# Substitutions in a minibinder against a chalcone isomerase domain-containing protein

The target was a chalcone isomerase domain-containing protein from *Aquabacterium* sp.

Target sequence: MKITFRRALLACCLAAAFPALAEQVADLDGQAQFPTTAMVAGTRLQLNGAAVRKRGYFKPDAVAIYLPAKATTLDGVVGMKGPKRMQVHVLRELDGATISRYFVNDFKLVSTEEEFKQLINEVAQVGKVYGSLHRVYKGDVILIDWIPGKGIVSTMNGKPLGTPIQSELLFEISLRMGMGANAPADMRDQLLGNRPLKIIEADAAPLPQRTAQVPPT

Starting binder sequence: MEMTAMEFLAMVKQQVEDVMKVAKESDSEEAHEDHMEMIRGYIAHLKMMLANPGNYTEEELRAARKEVKFTKRKLKKAKKLYKKAKRKNRRRR

Co-folded model of the target and the binder:
Amino acid sequence: MKITFRRALLACCLAAAFPALAEQVADLDGQAQFPTTAMVAGTRLQLNGAAVRKRGYFKPDAVAIYLPAKATTLDGVVGMKGPKRMQVHVLRELDGATISRYFVNDFKLVSTEEEFKQLINEVAQVGKVYGSLHRVYKGDVILIDWIPGKGIVSTMNGKPLGTPIQSELLFEISLRMGMGANAPADMRDQLLGNRPLKIIEADAAPLPQRTAQVPPT
Amino acid sequence: MEMTAMEFLAMVKQQVEDVMKVAKESDSEEAHEDHMEMIRGYIAHLKMMLANPGNYTEEELRAARKEVKFTKRKLKKAKKLYKKAKRKNRRRR
Repeated sequence: MKITFRRALLACCLAAAFPALAEQVADLDGQAQFPTTAMVAGTRLQLNGAAVRKRGYFKPDAVAIYLPAKATTLDGVVGMKGPKRMQVHVLRELDGATISRYFVNDFKLVSTEEEFKQLINEVAQVGKVYGSLHRVYKGDVILIDWIPGKGIVSTMNGKPLGTPIQSELLFEISLRMGMGANAPADMRDQLLGNRPLKIIEADAAPLPQRTAQVPPT
Repeated sequence: MEMTAMEFLAMVKQQVEDVMKVAKESDSEEAHEDHMEMIRGYIAHLKMMLANPGNYTEEELRAARKEVKFTKRKLKKAKKLYKKAKRKNRRRR
């Protein structure tokens, strides 16, 4: 039976109402889901690892690291050429001043005195950007990309977050916060791909953060 | 990362203050539930510290007792803010 109209109609209906093909995501015990790949500056990156950040009962975010290739050590991540992504899913509503303070404190913890002095202007720039946010909400997505030739390019929910920062050292120090010697060992192992991730099929829904409606402030 | 009991207590206080600052302006029922869950977890943890006094100095125990009172007071405020947000959201429906 030759049904060119029915095929076109079915293809049109399937294309128009067709749910996205099942996407594989890493699931962090239902707290966050990360796609297994990401496109950054025209390069397809692979999910290297992901973890929920915990400090006692405080779970402010989950973070994933995307790289051009697999790396199991911090030195391997830092030495890898090409674009890199830190993808942050906000798990707790916080104001910008709180986020800025946590960044500055974490930066001091994982940097040397000389590195802090070298980067004092860049640290202040990052602090001002986060400090200018009124609020972040559960489900917000922050992308922090190292892009060769541009620097550190950040977005929140697809909108620019500050201007690019041309410091590979700043990006490296940010990686130390989750993967360095002072990071919790479980988080470091998870981000460095030394722990298995539970891979599930996601329905047509995008990242979980998109299902959270941000209430008006 | 290893921390002392005094560092832990300071962290608890700061985290509770940070979430209460946000809770005062939030209409999100889910956010309020998340904040209260964290605060309840800390109250239970602090009570466990006080139930095991041999593991701590008298200064640490005094600080933990003070922190329990502070954190319980904040939970009471958080419950009121949660009820306010629920009432507000019903009126918008």

All structures and effects on binding described here were computed rather than measured.

## Met11Tyr, Asp18Pro and Glu30Ala

In the binder's first helix, Met11 grazed target Arg55 and Gly56, while Asp18 lay against target Thr98, formed a salt bridge with Arg101 and hydrogen-bonded to Tyr102. In its second helix, Glu30 paired with target Lys138. There was reason to expect that Met11Tyr, Asp18Pro and Glu30Ala together made binding much weaker.

The candidate could not be placed reliably on the target. It lacked both acidic groups, and proline may also have distorted the helix. The starting design remained the template, the best design so far and the basis for the next candidate.

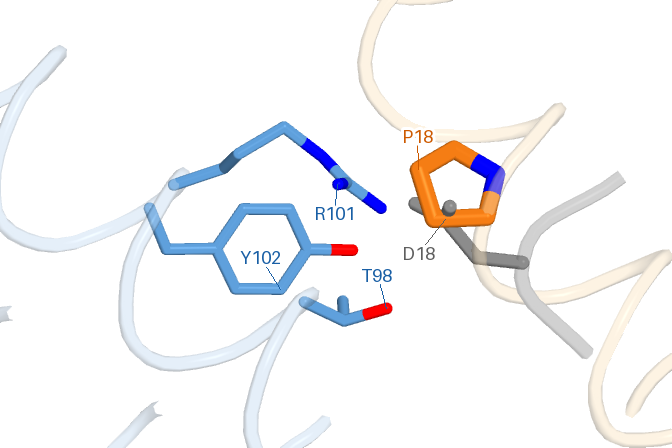
Asp18Pro beside target Thr98, Arg101 and Tyr102, with the old side chain gray, the new one orange and target residues blue. These views use one predicted model apiece and draw its polar contacts as dashes; only those that persist from model to model count as bonds in the text.

## Gln14Glu, Gln15Arg and Val19Thr

Binder Gln14 rested on target Arg101, and binder Gln15 hydrogen-bonded to the backbone of target Arg55 while touching Phe58. Binder Val19 just reached target Phe58 and Arg92. Swapping in Gln14Glu, Gln15Arg and Val19Thr was predicted to leave a far weaker binder.

No dependable complex emerged. A long, positive side chain may have been unwelcome near target Arg55, although the substitutions could not be judged separately.

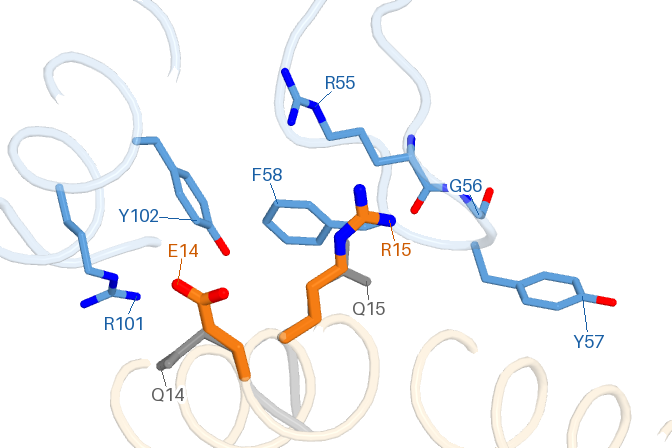
Gln15Arg and Gln14Glu, laid onto the earlier pose, near target Arg55, Phe58 and Arg101.

## Glu30Trp

Binder Glu30 lay against target Lys138 in a salt bridge. The Glu30Trp substitution seemed to hurt predicted binding.

The binder's placement became uncertain. An indole ring presumably could not make up for the lost attraction between opposite charges.

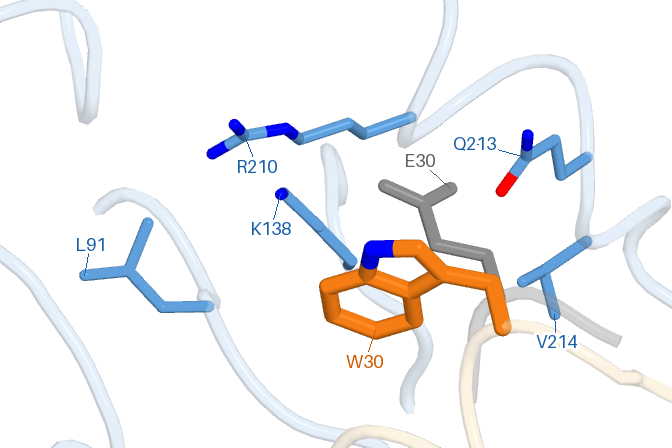
Glu30Trp with target Leu91 and Lys138.

## Gly41Lys

Gly41, in the binder's second helix, made only glancing contact with target Tyr57. With Gly41Lys, the binder was expected to bind the target far better.

The lysine lay against the tyrosine. Binder His45 gained a hydrogen bond to that same residue and binder His35 one to the backbone of target Glu93, although binder Val22 lost contact with target Arg135. Lysine's methylene groups probably covered aromatic surface that glycine had left bare, and replacing a flexible glycine may have steadied the helix. This candidate became the template.

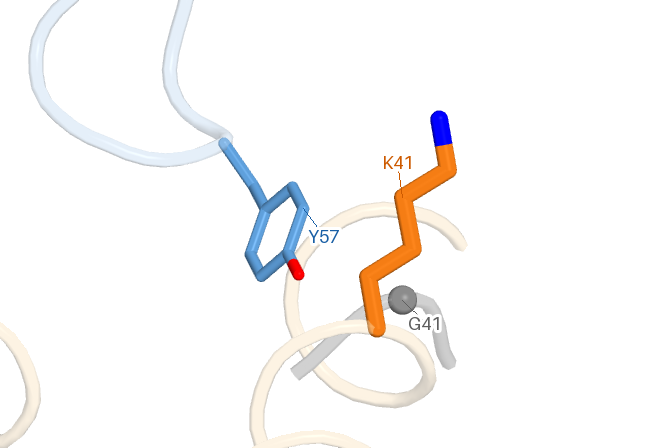
Gly41Lys beside target Tyr57.

## Val22His

Val22, in the binder's first helix, nestled against target Glu93 and Leu94. There were grounds to expect that Val22His made binding much weaker.

No well-defined binding arrangement was found. The larger, polar imidazole probably fitted poorly where a compact hydrocarbon had met the target's leucine.

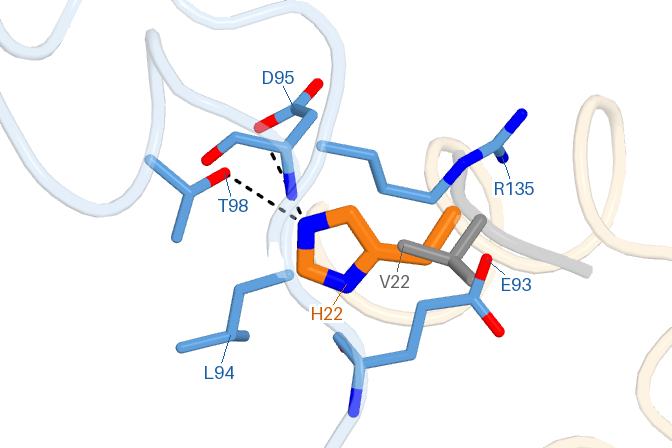
Val22His among target Glu93, Leu94, Asp95 and Arg135.

## Lys21Arg, Glu30Ser and Asp34Asn

Binder Lys21, Glu30 and Asp34 formed salt bridges with target Asp95, Lys138 and Arg92, respectively. Introducing Lys21Arg, Glu30Ser and Asp34Asn left a much weaker binder in the prediction.

The arginine kept its bridge and hydrogen-bonded to target Thr98, but approached the like charge of Arg101. The serine had no lasting contact, and the asparagine merely rested on target Arg92. Hydrogen bonds to target Tyr102 and the Glu93 backbone also disappeared. Removing acids opposite basic residues was a likely cost.

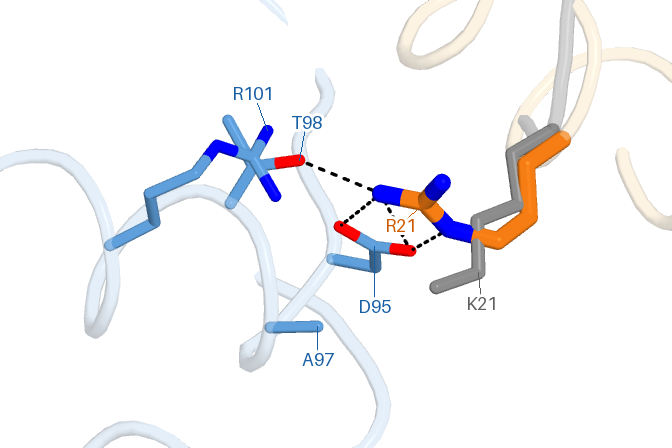
Lys21Arg with target Asp95, Thr98 and Arg101.

## Asp18Val

Binder Asp18 touched target Thr98 and made polar bonds to Arg101 and Tyr102. The Asp18Val substitution appeared to hurt computed binding severely.

The candidate had no reliable bound position. Valine offered neither a charge nor a hydrogen-bonding side chain, which suggested that the carboxylate had been an anchor.

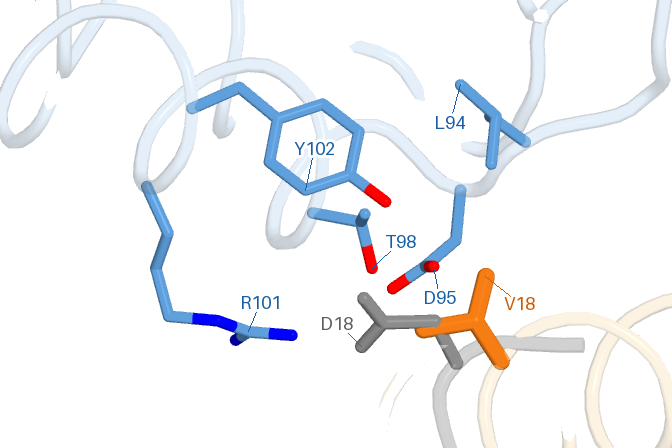
Asp18Val facing target Thr98, Arg101 and Tyr102.

## Ala31Lys

Ala31, in the binder's second helix, sat against target Glu93. Once Ala31Lys was made, the binder was predicted to bind far worse.

Lysine might have paired with the glutamate, but no trustworthy complex resulted. The space was perhaps too tight for a long side chain, even one of complementary charge.

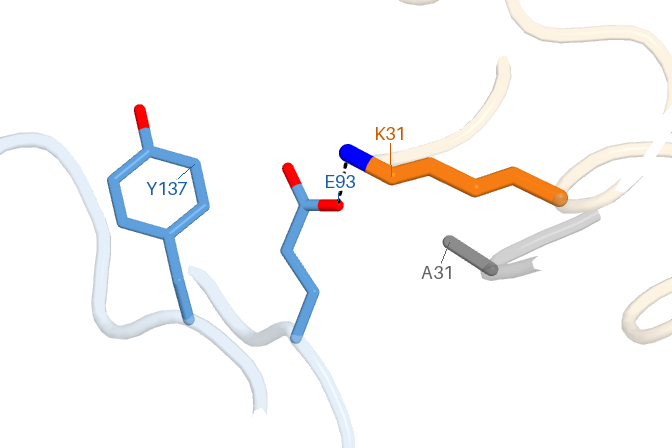
Ala31Lys near target Glu93 and Tyr137.

## Gln15Asn, Glu25His and Asp34Glu

Binder Gln15 contacted the target's Arg55 backbone and Phe58, while binder Glu25 and Asp34 paired with target Arg135 and Arg92, respectively. There was reason to expect weaker binding from Gln15Asn, Glu25His and Asp34Glu.

The asparagine preserved the glutamine's contacts, but the histidine only brushed target Arg135. The longer acid at binder position 34 switched its salt bridge to target Lys138. Disturbed charge pairing was the likelier explanation, though no substitution was isolated.

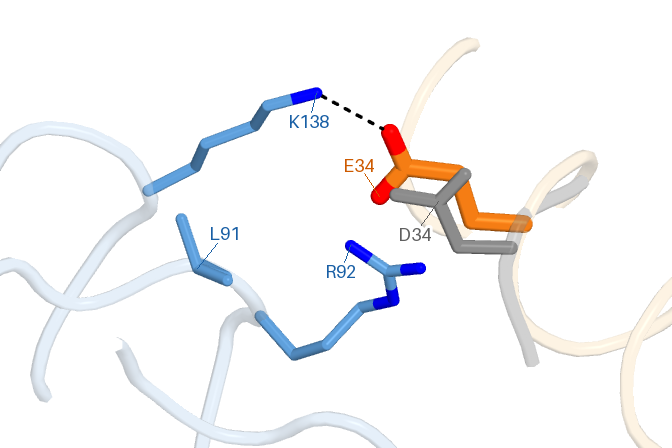
Asp34Glu with target Leu91, Arg92 and Lys138.

## Met11Tyr

Binder Met11 only skimmed target Arg55 and Gly56. Swapping in Met11Tyr alone was predicted to leave a much weaker binder.

The tyrosine settled against target Arg55 and hydrogen-bonded to the Gly56 backbone. Elsewhere, however, binder Gln15 lost contact with target Phe58, and the hydrogen bonds to target Tyr102 and the Glu93 backbone were lost. Accommodating the ring apparently cost more across the interface than it gained locally.

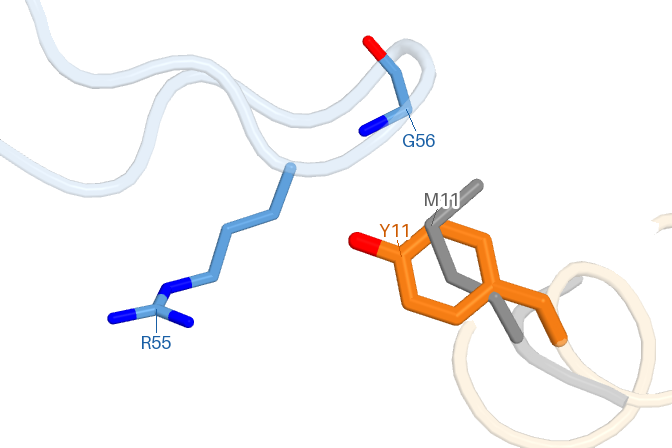
Met11Tyr beside target Arg55 and Gly56.

## Val19Asp, Val22Leu and Ala31Leu

Binder Val19 grazed target Phe58, binder Val22 met target Glu93 and Leu94, and binder Ala31 touched the same glutamate. Together, Val19Asp, Val22Leu and Ala31Leu seemed to hurt modelled binding greatly.

The aspartate formed a salt bridge with target Arg92, and both leucines made contact. Yet the binder shifted, and its Asp18 lost hold of target Thr98 and Tyr102. The bulkier leucines may have pushed the helices out of position.

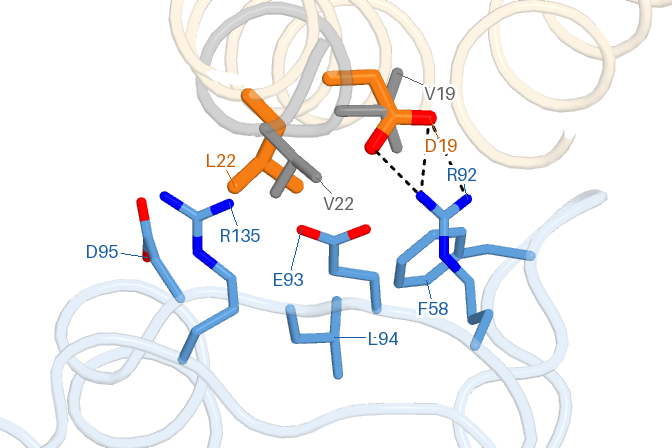
Val22Leu and Val19Asp with target Phe58, Arg92, Leu94 and Arg135.

## Glu25Val

Glu25, at the end of the binder's first helix, formed a salt bridge with target Arg135. With Glu25Val, the binder was expected to bind worse.

Valine scarcely reached target Arg135 and Pro215. The binder moved, gaining contacts at target Tyr57 and Phe58 while losing others at Glu93 and Asp95. The salt bridge had probably helped to fix this end of the helix.

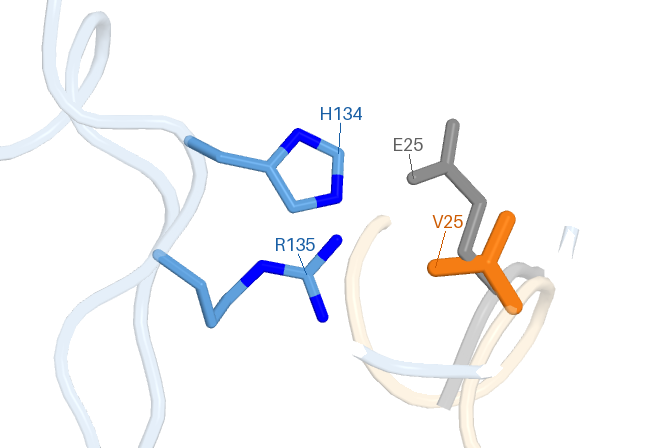
Glu25Val near target His134 and Arg135.

## Gln14Asp, His35Lys and Tyr42Asn

Binder Gln14 touched target Arg101, and binder His35 hydrogen-bonded to the target's Glu93 backbone. Binder Tyr42 lay against target Tyr57 and hydrogen-bonded to the backbone there and at Arg55. There was cause to expect that Gln14Asp, His35Lys and Tyr42Asn made binding much weaker.

The complex could not be modelled with confidence. Asparagine was probably too short to reproduce the tyrosine's contacts, though either accompanying substitution could have contributed.

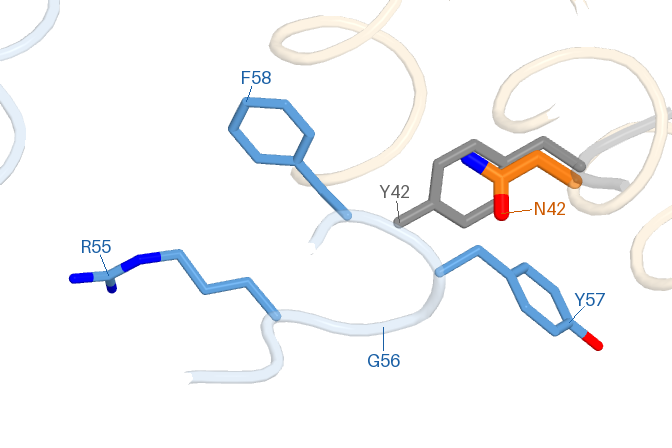
Tyr42Asn, laid onto the earlier pose, beside target Arg55, Gly56, Tyr57 and Phe58.

## Gln14Trp, Val22Ile and Asp34Gln

Binder Gln14 rested on target Arg101, binder Val22 met target Glu93 and Leu94, and binder Asp34 paired with target Arg92. Introducing Gln14Trp, Val22Ile and Asp34Gln was predicted to leave a weaker binder.

Tryptophan and isoleucine kept the old contacts and reached target Tyr102 and Arg135, respectively. Glutamine could not maintain the salt bridge, however, and binder Asp18 exchanged its hydrogen bond to target Tyr102 for one to Thr98. The added packing apparently did not repay these polar losses.

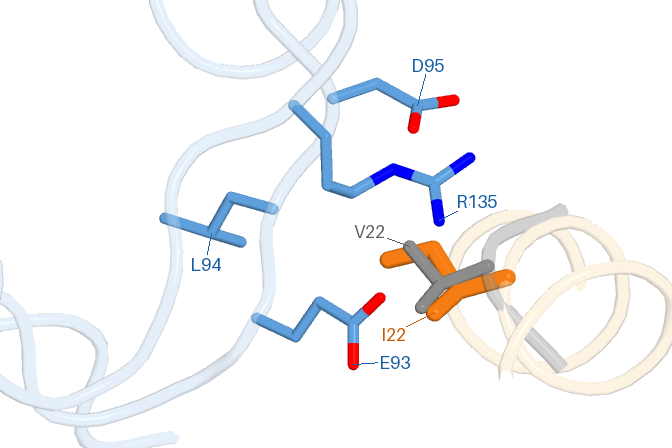
Val22Ile among target Glu93, Leu94, Asp95 and Arg135.

## His35Asp

His35, in the binder's second helix, hydrogen-bonded to the backbone of target Glu93. The His35Asp substitution seemed to help predicted binding.

The new aspartate took over the salt bridge to target Arg92 from binder Asp34. Binder Val19 closed onto target Phe58 and Arg92, and binder Val22 onto target Asp95, while binder Ala31 eased away from target Glu93. Holding the arginine from this position may have let the first helix sit more snugly. This candidate, which retained Gly41Lys, became the template.

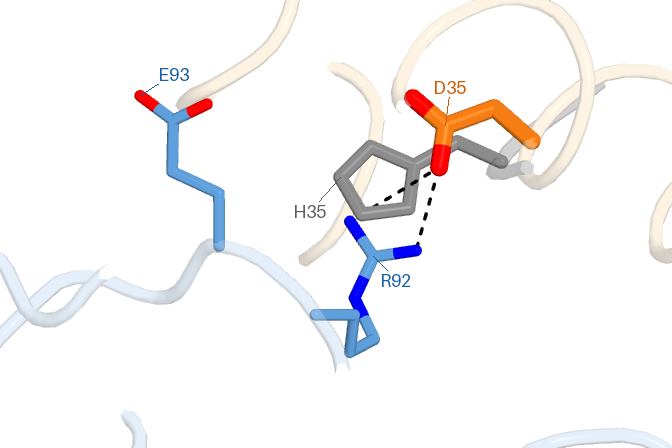
His35Asp with target Arg92 and Glu93.

## Gln15Asn, Asp27Asn and Ala31Ser

Binder Gln15 still contacted the target's Arg55 backbone and Phe58. Asp27, in a binder loop, had no consistent partner, and binder Ala31 now only grazed target Glu93. With Gln15Asn, Asp27Asn and Ala31Ser, the binder was expected to bind better.

Binder Asn15 preserved the old contacts, Asn27 remained free, and Ser31 hydrogen-bonded to target Glu93. Packing also increased at target Arg55, Gly56 and Tyr102, though binder Val19 drew back from target Arg92. A small hydroxyl plausibly suited a site that seemed cramped for lysine, but the gain belonged to the whole set, which passed into the template.

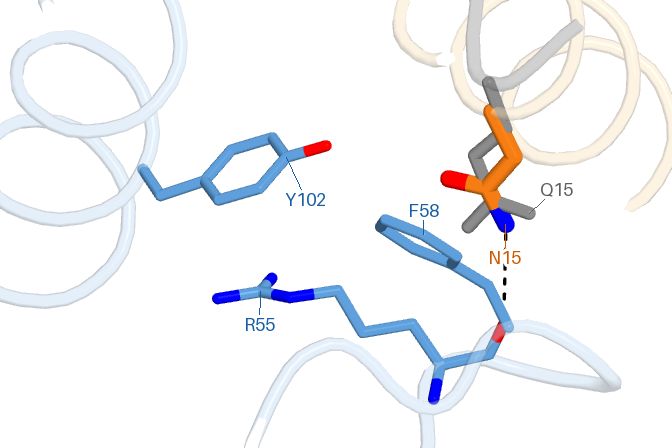
Gln15Asn near target Arg55, Phe58 and Tyr102.

## Asn15Val, Glu29His and Ser31Lys

Binder Asn15 and Ser31 hydrogen-bonded to the target's Arg55 backbone and Glu93, respectively, while binder Glu29 made no lasting contact. There was reason to expect that Asn15Val, Glu29His and Ser31Lys made binding far weaker.

The binder adopted a different pose, in which none of the new residues steadily touched the target. Lost hydrogen bonds and crowding by the lysine were plausible causes. The template was retained.

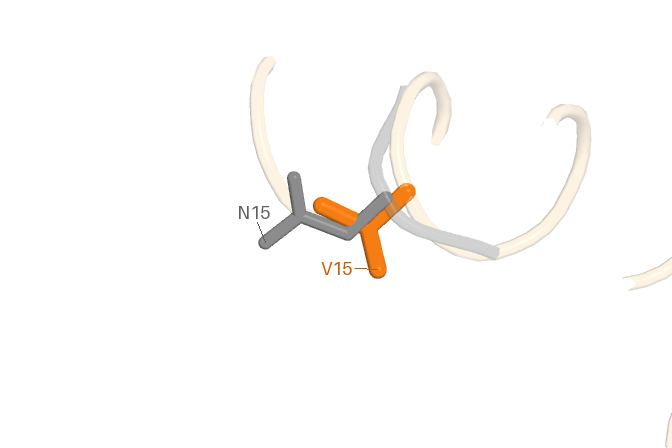
Asn15Val, with the old binder laid onto the new pose and no target residue near enough to be drawn.

## The resulting design and the target's preferences

The best design carried Gln15Asn, Asp27Asn, Ala31Ser, His35Asp and Gly41Lys. Its interface was modelled with confidence, and it was predicted to bind far better than the starting design.

Final binder sequence: MEMTAMEFLAMVKQNVEDVMKVAKESNSEESHEDDMEMIRKYIAHLKMMLANPGNYTEEELRAARKEVKFTKRKLKKAKKLYKKAKRKNRRRR

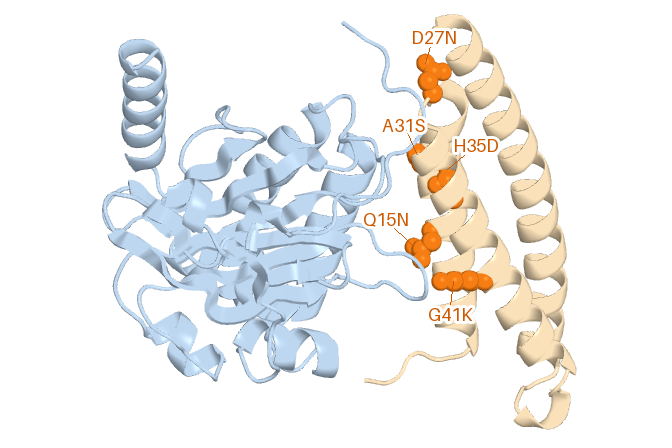
The final complex, with the target pale blue, the binder pale orange and side chains that differ from the start as orange spheres.

The predictions favored acids opposite the target's basic residues: binder Asp18 facing target Arg101, binder Glu25 facing target Arg135, binder Glu30 and Asp34 facing target Lys138, and binder Asp35 facing target Arg92. Binder Lys21 supplied the reverse pairing with target Asp95.

Along the target loop from Arg55 to Phe58, the favored design hydrogen-bonded to the backbone through its Asn15 and Tyr42, and covered the aromatic residues with its Val19, Met38, Lys41 and His45. Of these, the long side chain at position 41 had the clearest support. Near target Glu93 and Leu94, the predictions preferred compact binder residues, a nonpolar valine at 22 and serine or alanine at 31.

They disfavored removing the interface acids, placing tyrosine at binder position 11 or histidine at 22, and adding bulk at 31. A new local contact generally brought no predicted benefit when established ones were lost, notably the hydrogen bond between binder Asp18 and target Tyr102.